Mutations in an antibody Fv modelled against a bacterial ATP-binding protein

The target was a bacterial ATP-binding protein, or possibly one domain of it: MTVSLADVLIHIDETLSAEDRSDVEGLLRDVEGVVSVHNPEDRPHLTLVGYRPDVTDAGTLLQGIRAKGVHAQMVGL

The starting Fv, numbered sequentially along each chain, was: VH: QVQLVQSGAEVKKPGASVKVSCKASGYTLTIYSIHWVRQAPGQGLEWMGYIQLQSGHPKYNEKFRGKATMTSDTSASTAYMELSSLRSDDTAVYYCARMTHSIDGLDYWGQGTTVTVSS VL: DIVMTQSPSTLSASVGDRVTITCKASQDGIGLMAWYQQKPGKAPKLLISDNSNLQSGVPSRFSGSGSGTEFTLTISSLQPDDFATYFCQQIFQFILTFGQGTKLEIK

Backbone model:
């Protein structure tokens, strides 16, 4: 059985504190089907999320972030 | 069936501490945050903070930083809130409630724990 | 911080009336509003999330709308079970804030 993987790049407009960034990353890692979360040190507003598209989708991940009351968008749509 | 069951009512003297528990059951999703909300007698709802149950990551309303300590025990599916240095104006009903990744609301609530602080 | 101001604070109405409760935010946030019903001695119950998403088991006579800084909860035809206190709630940058509440009383 081949496991399908996809990526999404999410931009958050706000400059998050270290605590709030950790919260967002924990939120994303806790979503069923998410396999990786990476925020590059030199791109603090960008988060790369790897996920199983048969389990979840980019819209669900984006809505979870927006539900924290921040402005977030998928990049390159 | 989702349920949040809180520990029973407490009567405390000023200066004491209290630890309220909130046991979650019936989840089909494993990832939720547990929020704590208080309601003083005859008053509205006041958000105190949350904890991500699995990661143990807390977020506090700054008003309650130092007063409240939120923790979790993932193996028991239980969130805790400890209130320290109790005063009579800490008398309230304390609710736990969950929030999921997909909505911006508290969709299931515990029954509430009445904490009475009498001098 | 966002302050959520509800109006009116108390509303008297009769069964069958159309009722509107307004919640005003002190700042233009992301515009995601939740509404709760609370009866005496009971925990609040979520009615609406994300401004207009009716929760499962909530009667269709309840609806929500709004954007920016002004949001409304409407009950199209008031029923006896609807006499309660209503709260709005918004999340702004990880902080939840409730309105002060609107008590809906029988006339």
């Amino acid at each position: 059985m081949t496991v399908s993987l996809a990526d999404v790049l999410i931009h958050i407009d706000e400059t998050l504190s270290a605590e709030d960034r950790s919260d967002v990353e924990g939120l994303l890692r806790d979503v069923e089907g998410v396999v990786s979360v990476h925020n590059p040190e030199d791109r603090p507003h960008l988060t790369l999320v790897g996920y199983r598209p048969d389990v979840t989708d980019a819209g669900t991940l984006l809505q979870g972030i927006r539900a924290k009351g921040v402005h977030a968008q998928m990049v390159g749509l | 069936q989702v349920q949040l069951v809180q520990s029973g009512a407490e009567v405390k003297k000023p200066g004491a501490s209290v630890k309220v528990s909130c046991k979650a059951s019936g989840y089909t999703l494993t990832i939720y945050s547990i929020h704590w909300v208080r309601q003083a007698p005859g008053q509205g709802l006041e958000w105190m903070g949350y904890i991500q149950l699995q990661s143990g990551h807390p977020k506090y309303n700054e008003k309650f930083r130092g007063k409240a300590t939120m923790t979790s025990d993932t193996s028991a599916s239980t969130a805790y809130m400890e209130l320290s240095s109790l005063r009579s104006d800490d008398t309230a009903v304390y609710y736990c409630a969950r929030m999921t990744h997909s909505i911006d609301g508290l969709d299931y609530w515990g029954q509430g724990t009445t904490v009475t602080v009498s001098s | 911080d966002i302050v959520m101001t509800q109006s009116p604070s108390t509303l008297s109405a009769s069964v069958g009336d159309r009722v509107t409760i307004t919640c005003k935010a002190s700042q233009d946030g992301i515009g995601l509003m939740a509404w709760y019903q609370q009866k005496p001695g009971k925990a609040p119950k979520l009615l609406i999330s994300d401004n207009s998403n009716l929760q499962s088991g909530v009667p269709s006579r309840f609806s929500g709308s709004g954007s920016g800084t002004e949001f409304t909860l409407t009950i199209s035809s008031l029923q006896p079970d609807d006499f309660a206190t209503y709260f709005c709630q918004q999340i702004f940058q990880f902080i939840l804030t409730f309105g002060q509440g609107t008590k809906l009383e029988i006339k």

All structures were computed, so every effect on binding is a prediction rather than a measurement.

1. Light-chain isoleucine 91 to phenylalanine was paired with phenylalanine 94 to asparagine. Ile91 had rested against target Lys68, while Phe94 had contacted target Leu16, Asp20, Asp23, Val24, Lys68 and Val70 and shared a backbone hydrogen bond with Lys68. Predicted affinity fell far below that of the starting design. No reliable pose emerged. Asparagine probably covered this partly hydrophobic patch poorly, although the mutations were not separated.

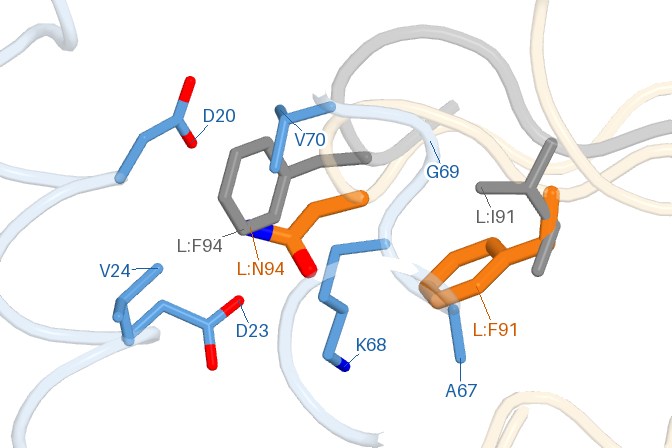
Light-chain isoleucine 91 to phenylalanine and phenylalanine 94 to asparagine, overlaid on the earlier pose, with old side chains gray, new ones orange and target residues, including Val24 and Lys68, blue. In every panel, a dashed line is a polar contact in that particular model; the description keeps to bonds found in a majority of the models.

2. Heavy-chain isoleucine 31 to glutamate altered a CDR-H1 residue lying against target Asp30. The variant scored below the starting design. Glu31 only grazed Asp30, plausibly because like charges repel. Heavy-chain His101 also traded target Val31 for Asp30, and heavy-chain Asp104 lost its contact with target Ala67.

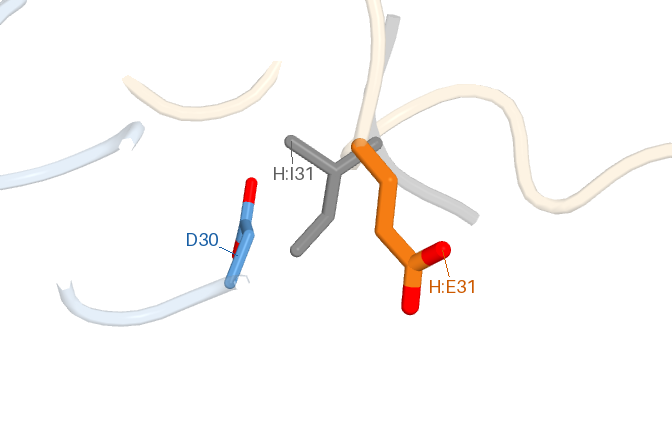
Heavy-chain isoleucine 31 to glutamate beside target Asp30, with the old binder overlaid on the new pose.

3. In heavy-chain CDR-H2, tyrosine 50 to isoleucine accompanied histidine 57 to tyrosine. Tyr50 had packed against and hydrogen-bonded to target Asp23, and His57 had brushed target Glu19, Ser22 and Asp23. The result was a large predicted loss. The Fv could not be placed with confidence, perhaps partly because an isoleucine side chain cannot donate a hydrogen bond.

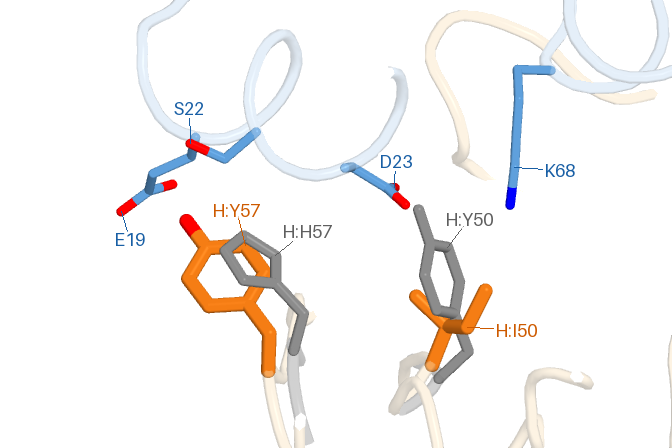
Heavy-chain tyrosine 50 to isoleucine and histidine 57 to tyrosine, overlaid on the earlier pose near target Ser22 and Asp23.

4. This round combined light-chain glycine 29 to threonine and glutamine 93 to serine. Gly29 had lightly touched target His71, while Gln93 had contacted target Glu14 and bonded backbone to backbone with target Gly69. Predicted binding was greatly reduced. The pose was uncertain, but threonine may have strained CDR-L1, or serine may have been too short to pack.

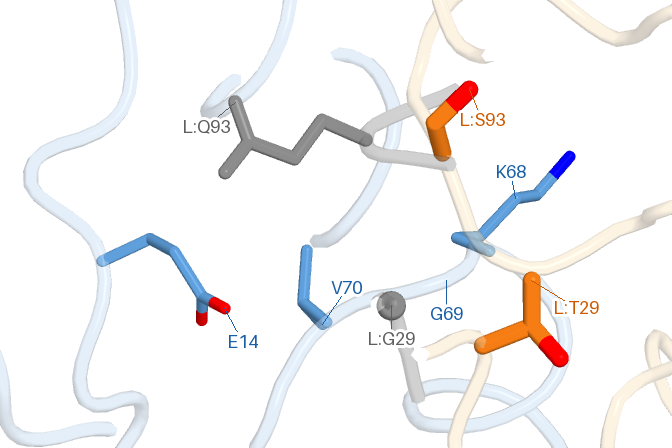
Light-chain glycine 29 to threonine and glutamine 93 to serine, overlaid on the earlier pose near target Glu14 and Gly69.

5. Light-chain phenylalanine 94 to tyrosine added one hydroxyl to the CDR-L3 ring that lay among target Leu16, Val24, Lys68 and Val70. Predicted affinity fell steeply. No dependable pose was obtained. As with asparagine, the likely difficulty was a polar group in a snug site suited to a nonpolar ring.

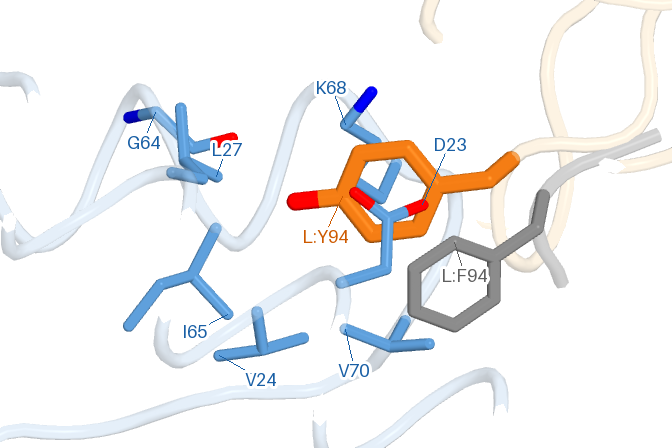
Light-chain phenylalanine 94 to tyrosine, overlaid on the earlier pose near target Val24, Leu27 and Val70.

6. Heavy-chain tyrosine 50 to isoleucine was made alone, replacing a hydrogen-bond partner of target Asp23. It scored below the starting design, which remained the running best. The new contacts were unresolved, though the missing bond was a plausible cause. The milder loss than in round 3 suggested that the mutation at heavy-chain position 57 had added to the damage there.

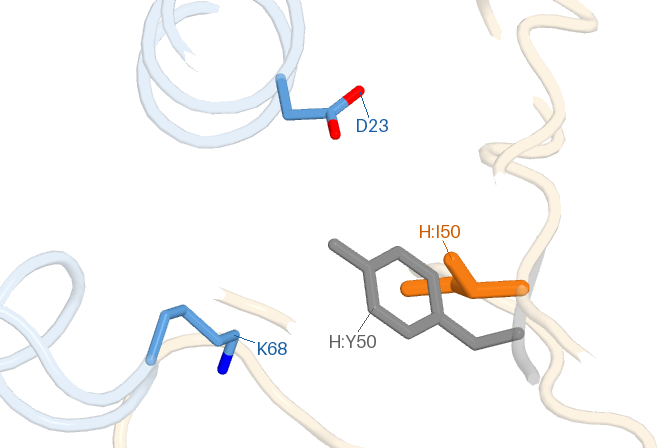
Heavy-chain tyrosine 50 to isoleucine near target Asp23 and Lys68.

7. Light-chain phenylalanine 92 to tyrosine came with glutamine 93 to leucine. Phe92 had skimmed target Lys68 and Gly69, and Gln93 had engaged target Glu14 and Gly69. Predicted affinity rose sharply, making this the running best. Tyr92 packed against and hydrogen-bonded to Glu14, while Leu93 kept the old contacts and added a backbone bond to Lys68. New backbone bonds also linked heavy-chain Ile103 to Lys68 and light-chain Gly29 to target His71, although packing was lost between heavy-chain Tyr50 and target Asp23 and between light-chain Phe94 and target Val70. The added hydrogen bonds probably explained the gain, but neither mutation could be credited alone.

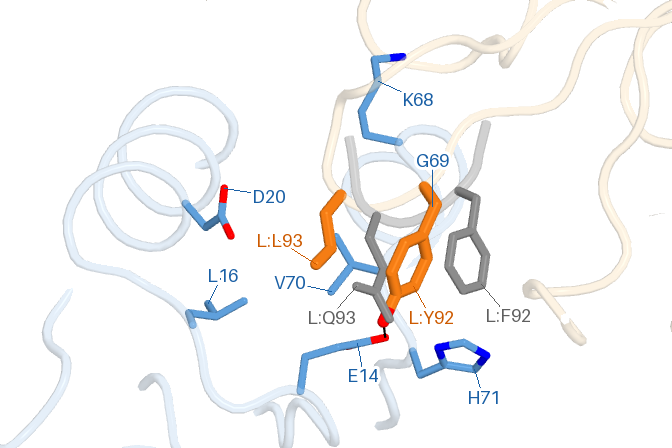
Light-chain phenylalanine 92 to tyrosine and glutamine 93 to leucine near target Glu14, Lys68 and Gly69.

8. Heavy-chain histidine 101 to glutamate joined light-chain isoleucine 30 to serine and isoleucine 91 to serine. On the target, His101 had contacted Leu27 and Val31 and made a backbone bond to Lys68, Ile30 had covered Gly69, Val70 and His71, and Ile91 had met Lys68. The variant scored far below the running best. Glu101 lay against target Thr60 instead, Ser30 retained only Gly69, and Ser91 made only glancing contacts. Heavy-chain Thr100 and Ile103 lost their backbone bonds to Lys68. Reduced nonpolar packing and a displaced CDR-H3 may both have contributed.

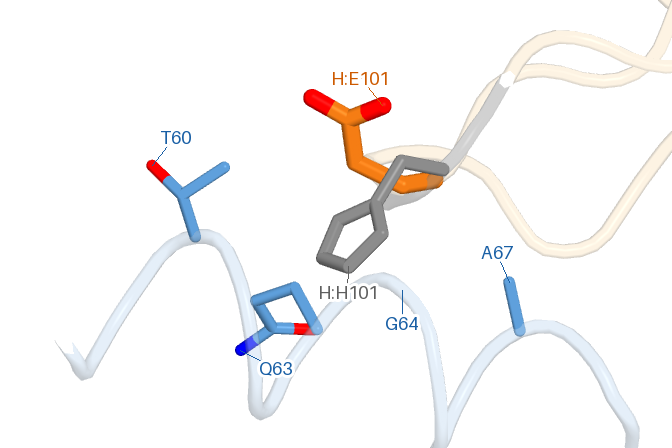
Heavy-chain histidine 101 to glutamate near target Thr60 and Gln63, with the old binder overlaid on the new pose.

9. The light-chain mutations were glycine 29 to serine, isoleucine 30 to serine and leucine 93 to glutamate. Gly29 had bonded to target His71, Ile30 had covered target Gly69 through His71, and Leu93 had engaged target Glu14, Lys68 and Gly69. A large predicted loss followed. No pose was trustworthy, leaving lost packing and repulsion between Glu93 and Glu14 as possible reasons.

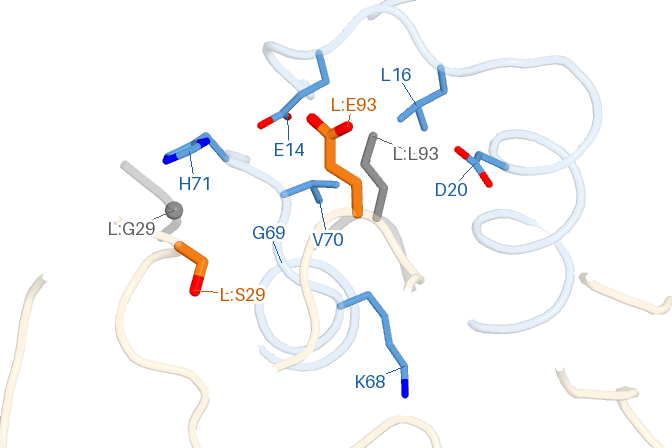
Light-chain glycine 29 to serine and leucine 93 to glutamate near target Glu14, Asp20 and His71.

10. Heavy-chain tyrosine 50 to asparagine and lysine 59 to valine were combined with light-chain aspartate 28 to glutamate. Tyr50 had only brushed target Asp23, Lys59 had formed salt bridges with target Glu19, Asp20 and Asp23, and Asp28 had lacked a steady partner. Predicted binding was much reduced. The placement was uncertain, but removing a positive charge from this acidic cluster was a likely cost.

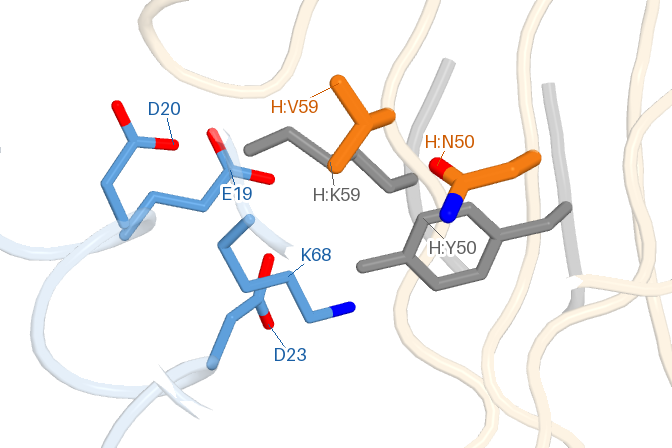
Heavy-chain tyrosine 50 to asparagine and lysine 59 to valine near target Glu19, Asp20 and Asp23.

11. The heavy-chain mutations were isoleucine 31 to histidine, tyrosine 50 to arginine and isoleucine 103 to glycine. Ile31 and Tyr50 had grazed target Asp30 and Asp23, respectively, and Ile103 had made a backbone bond to target Lys68. Predicted affinity fell sharply. His31 remained peripheral and Arg50 formed a salt bridge with Asp23, but Gly103 lost the bond and barely reached target Ala67. Heavy-chain Met99 and His101 lost packing against target Lys68 and Val31, respectively, suggesting that glycine had loosened CDR-H3.

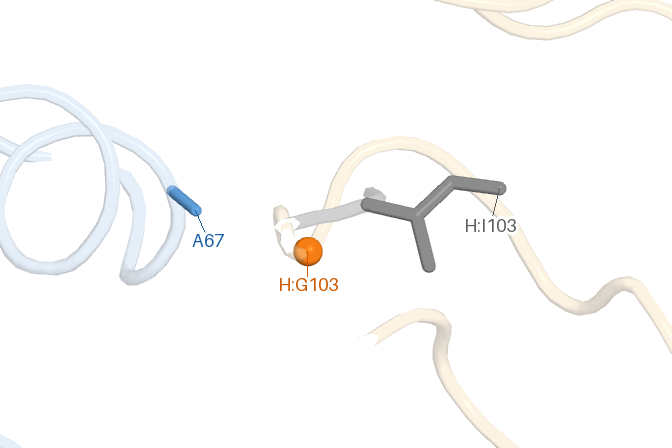
Heavy-chain isoleucine 103 to glycine beside target Ala67.

12. Heavy-chain isoleucine 31 to threonine and lysine 59 to arginine accompanied light-chain leucine 93 to isoleucine. Ile31 had skimmed target Asp30, Lys59 had bridged the acidic cluster, and Leu93 had engaged target Glu14, Lys68 and Gly69. Predicted binding improved, and all three were carried forward. Thr31 added no contact. Arg59 kept the salt bridges and packed against target Glu19, while Ile93 added target Asp20 to the existing contacts. This extra packing may have outweighed the new proximity of heavy-chain Glu62 to the like-charged Glu19.

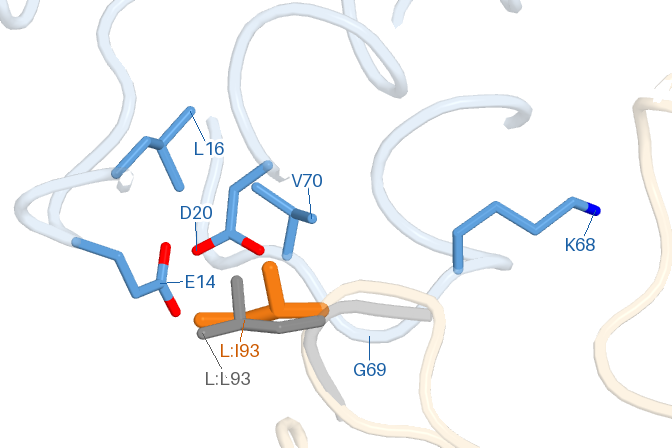
Light-chain leucine 93 to isoleucine near target Glu14, Leu16 and Asp20.

13. Heavy-chain threonine 31 to isoleucine reverted a residue that scarcely reached target Asp30. Predicted binding was essentially unchanged, and Thr31 stayed. Isoleucine made the same faint contact, so the preceding gain probably came from heavy-chain Arg59, light-chain Ile93 or both.

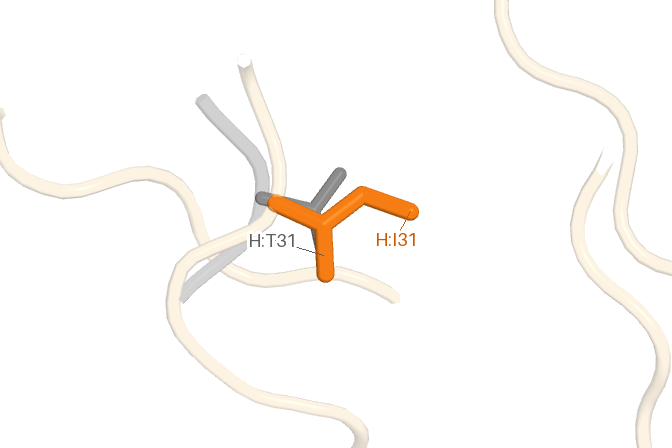
Heavy-chain threonine 31 to isoleucine, with no target residue close enough to draw.

14. Heavy-chain proline 58 to asparagine changed a CDR-H2 residue in marginal contact with target Glu19. The variant scored above the running best and replaced it. Asn58 had no stable target contact, but heavy-chain Gln52 gained a hydrogen bond to the backbone of target Gly26, and heavy-chain His57 packed against target Ser22 and bonded to target Asp23. Removing the rigid proline may have let the loop settle against this helix.

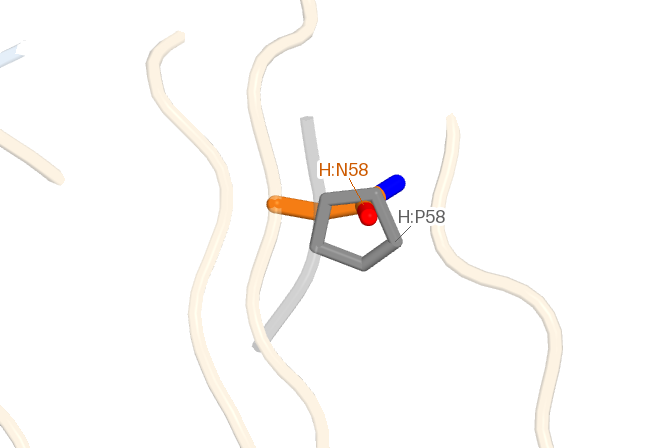
Heavy-chain proline 58 to asparagine, with no target residue within drawing range.

15. Heavy-chain tyrosine 50 to arginine, serine 102 to valine and isoleucine 103 to aspartate were made together. Tyr50 had hydrogen-bonded to target Asp23, Ser102 had brushed target Gln63, Ala67 and Lys68, and Ile103 had made its backbone bond to Lys68. Predicted affinity fell. Arg50 bridged to Asp23, Val102 touched the target only lightly, and Asp103 kept the bond. However, heavy-chain Tyr32 lost target Leu27 and Lys68, and heavy-chain Gln52 lost its bond to target Gly26. As in round 11, the salt bridge apparently did not offset losses elsewhere.

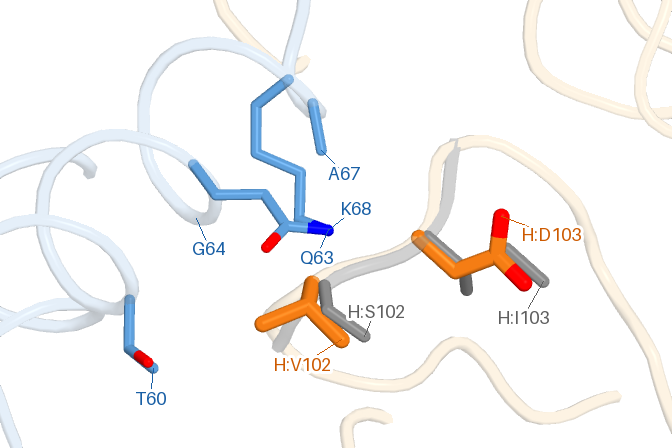
Heavy-chain serine 102 to valine and isoleucine 103 to aspartate near target Gln63, Ala67 and Lys68.

16. Heavy-chain tyrosine 32 to tryptophan and aspartate 104 to tryptophan joined light-chain phenylalanine 94 to arginine. On the target, Tyr32 had contacted Leu27 and Lys68, Asp104 had grazed Ala67, and Phe94 had lain among Asp23, Val24, Leu27, Lys68 and Val70. The predicted loss was large. No convincing pose was found. A charge in the phenylalanine site was a likely cause, though either tryptophan could have crowded the interface.

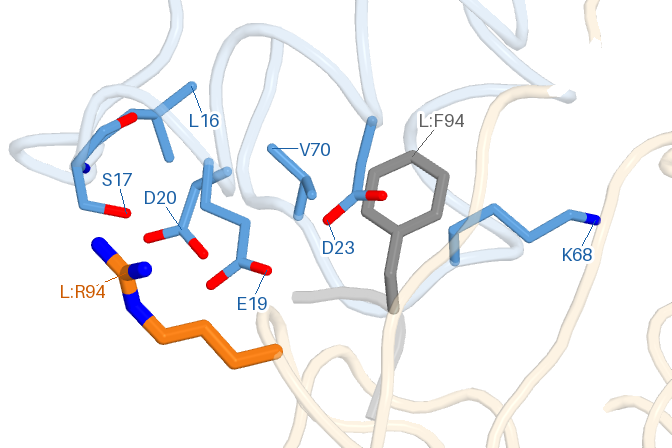
Light-chain phenylalanine 94 to arginine, overlaid on the earlier pose near target Asp20, Asp23 and Val70.

The best design came from round 14, with predicted binding far above that of the start. It carried heavy-chain Thr31, Asn58 and Arg59 and light-chain Tyr92 and Ile93: VH: QVQLVQSGAEVKKPGASVKVSCKASGYTLTTYSIHWVRQAPGQGLEWMGYIQLQSGHNRYNEKFRGKATMTSDTSASTAYMELSSLRSDDTAVYYCARMTHSIDGLDYWGQGTTVTVSS VL: DIVMTQSPSTLSASVGDRVTITCKASQDGIGLMAWYQQKPGKAPKLLISDNSNLQSGVPSRFSGSGSGTEFTLTISSLQPDDFATYFCQQIYIFILTFGQGTKLEIK

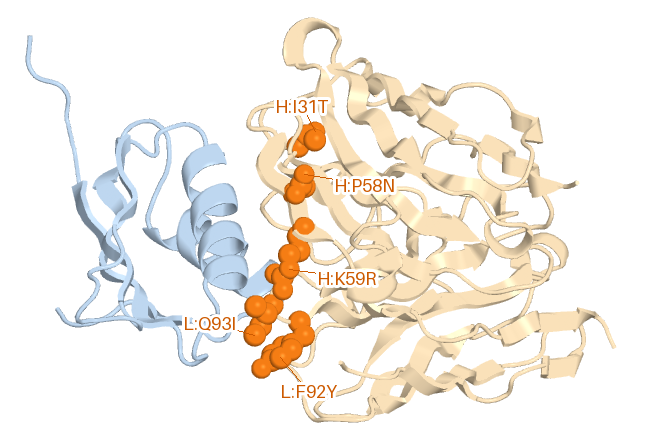
The final complex, with the target pale blue, the binder pale orange and side chains that differ from the start as orange spheres.

Overall, the predictions favored a binder that surrounded target Lys68 with packing and with backbone hydrogen bonds from CDR-H3 and CDR-L3. The preferred light-chain residues were phenylalanine at 94, against target Val24, Leu27 and Val70, and aliphatic side chains at 30, 91 and 93, together with tyrosine at 92. Of these, only position 94 was tested alone. Facing target Glu19, Asp20 and Asp23, the predictions favored a positive charge at heavy-chain position 59, hydrogen-bonding tyrosine and histidine at 50 and 57, and asparagine over proline at 58. Heavy-chain Tyr32 and His101 supplied rings against target Leu27.

The predictions disfavored polar or charged replacements for light-chain Phe94, even tyrosine, as well as glutamate beside target Asp30 and every variant that replaced heavy-chain Tyr50. Combinations that trimmed light-chain packing residues to serine, replaced light-chain Gly29, or put glycine or an acid into CDR-H3 also lowered predicted affinity.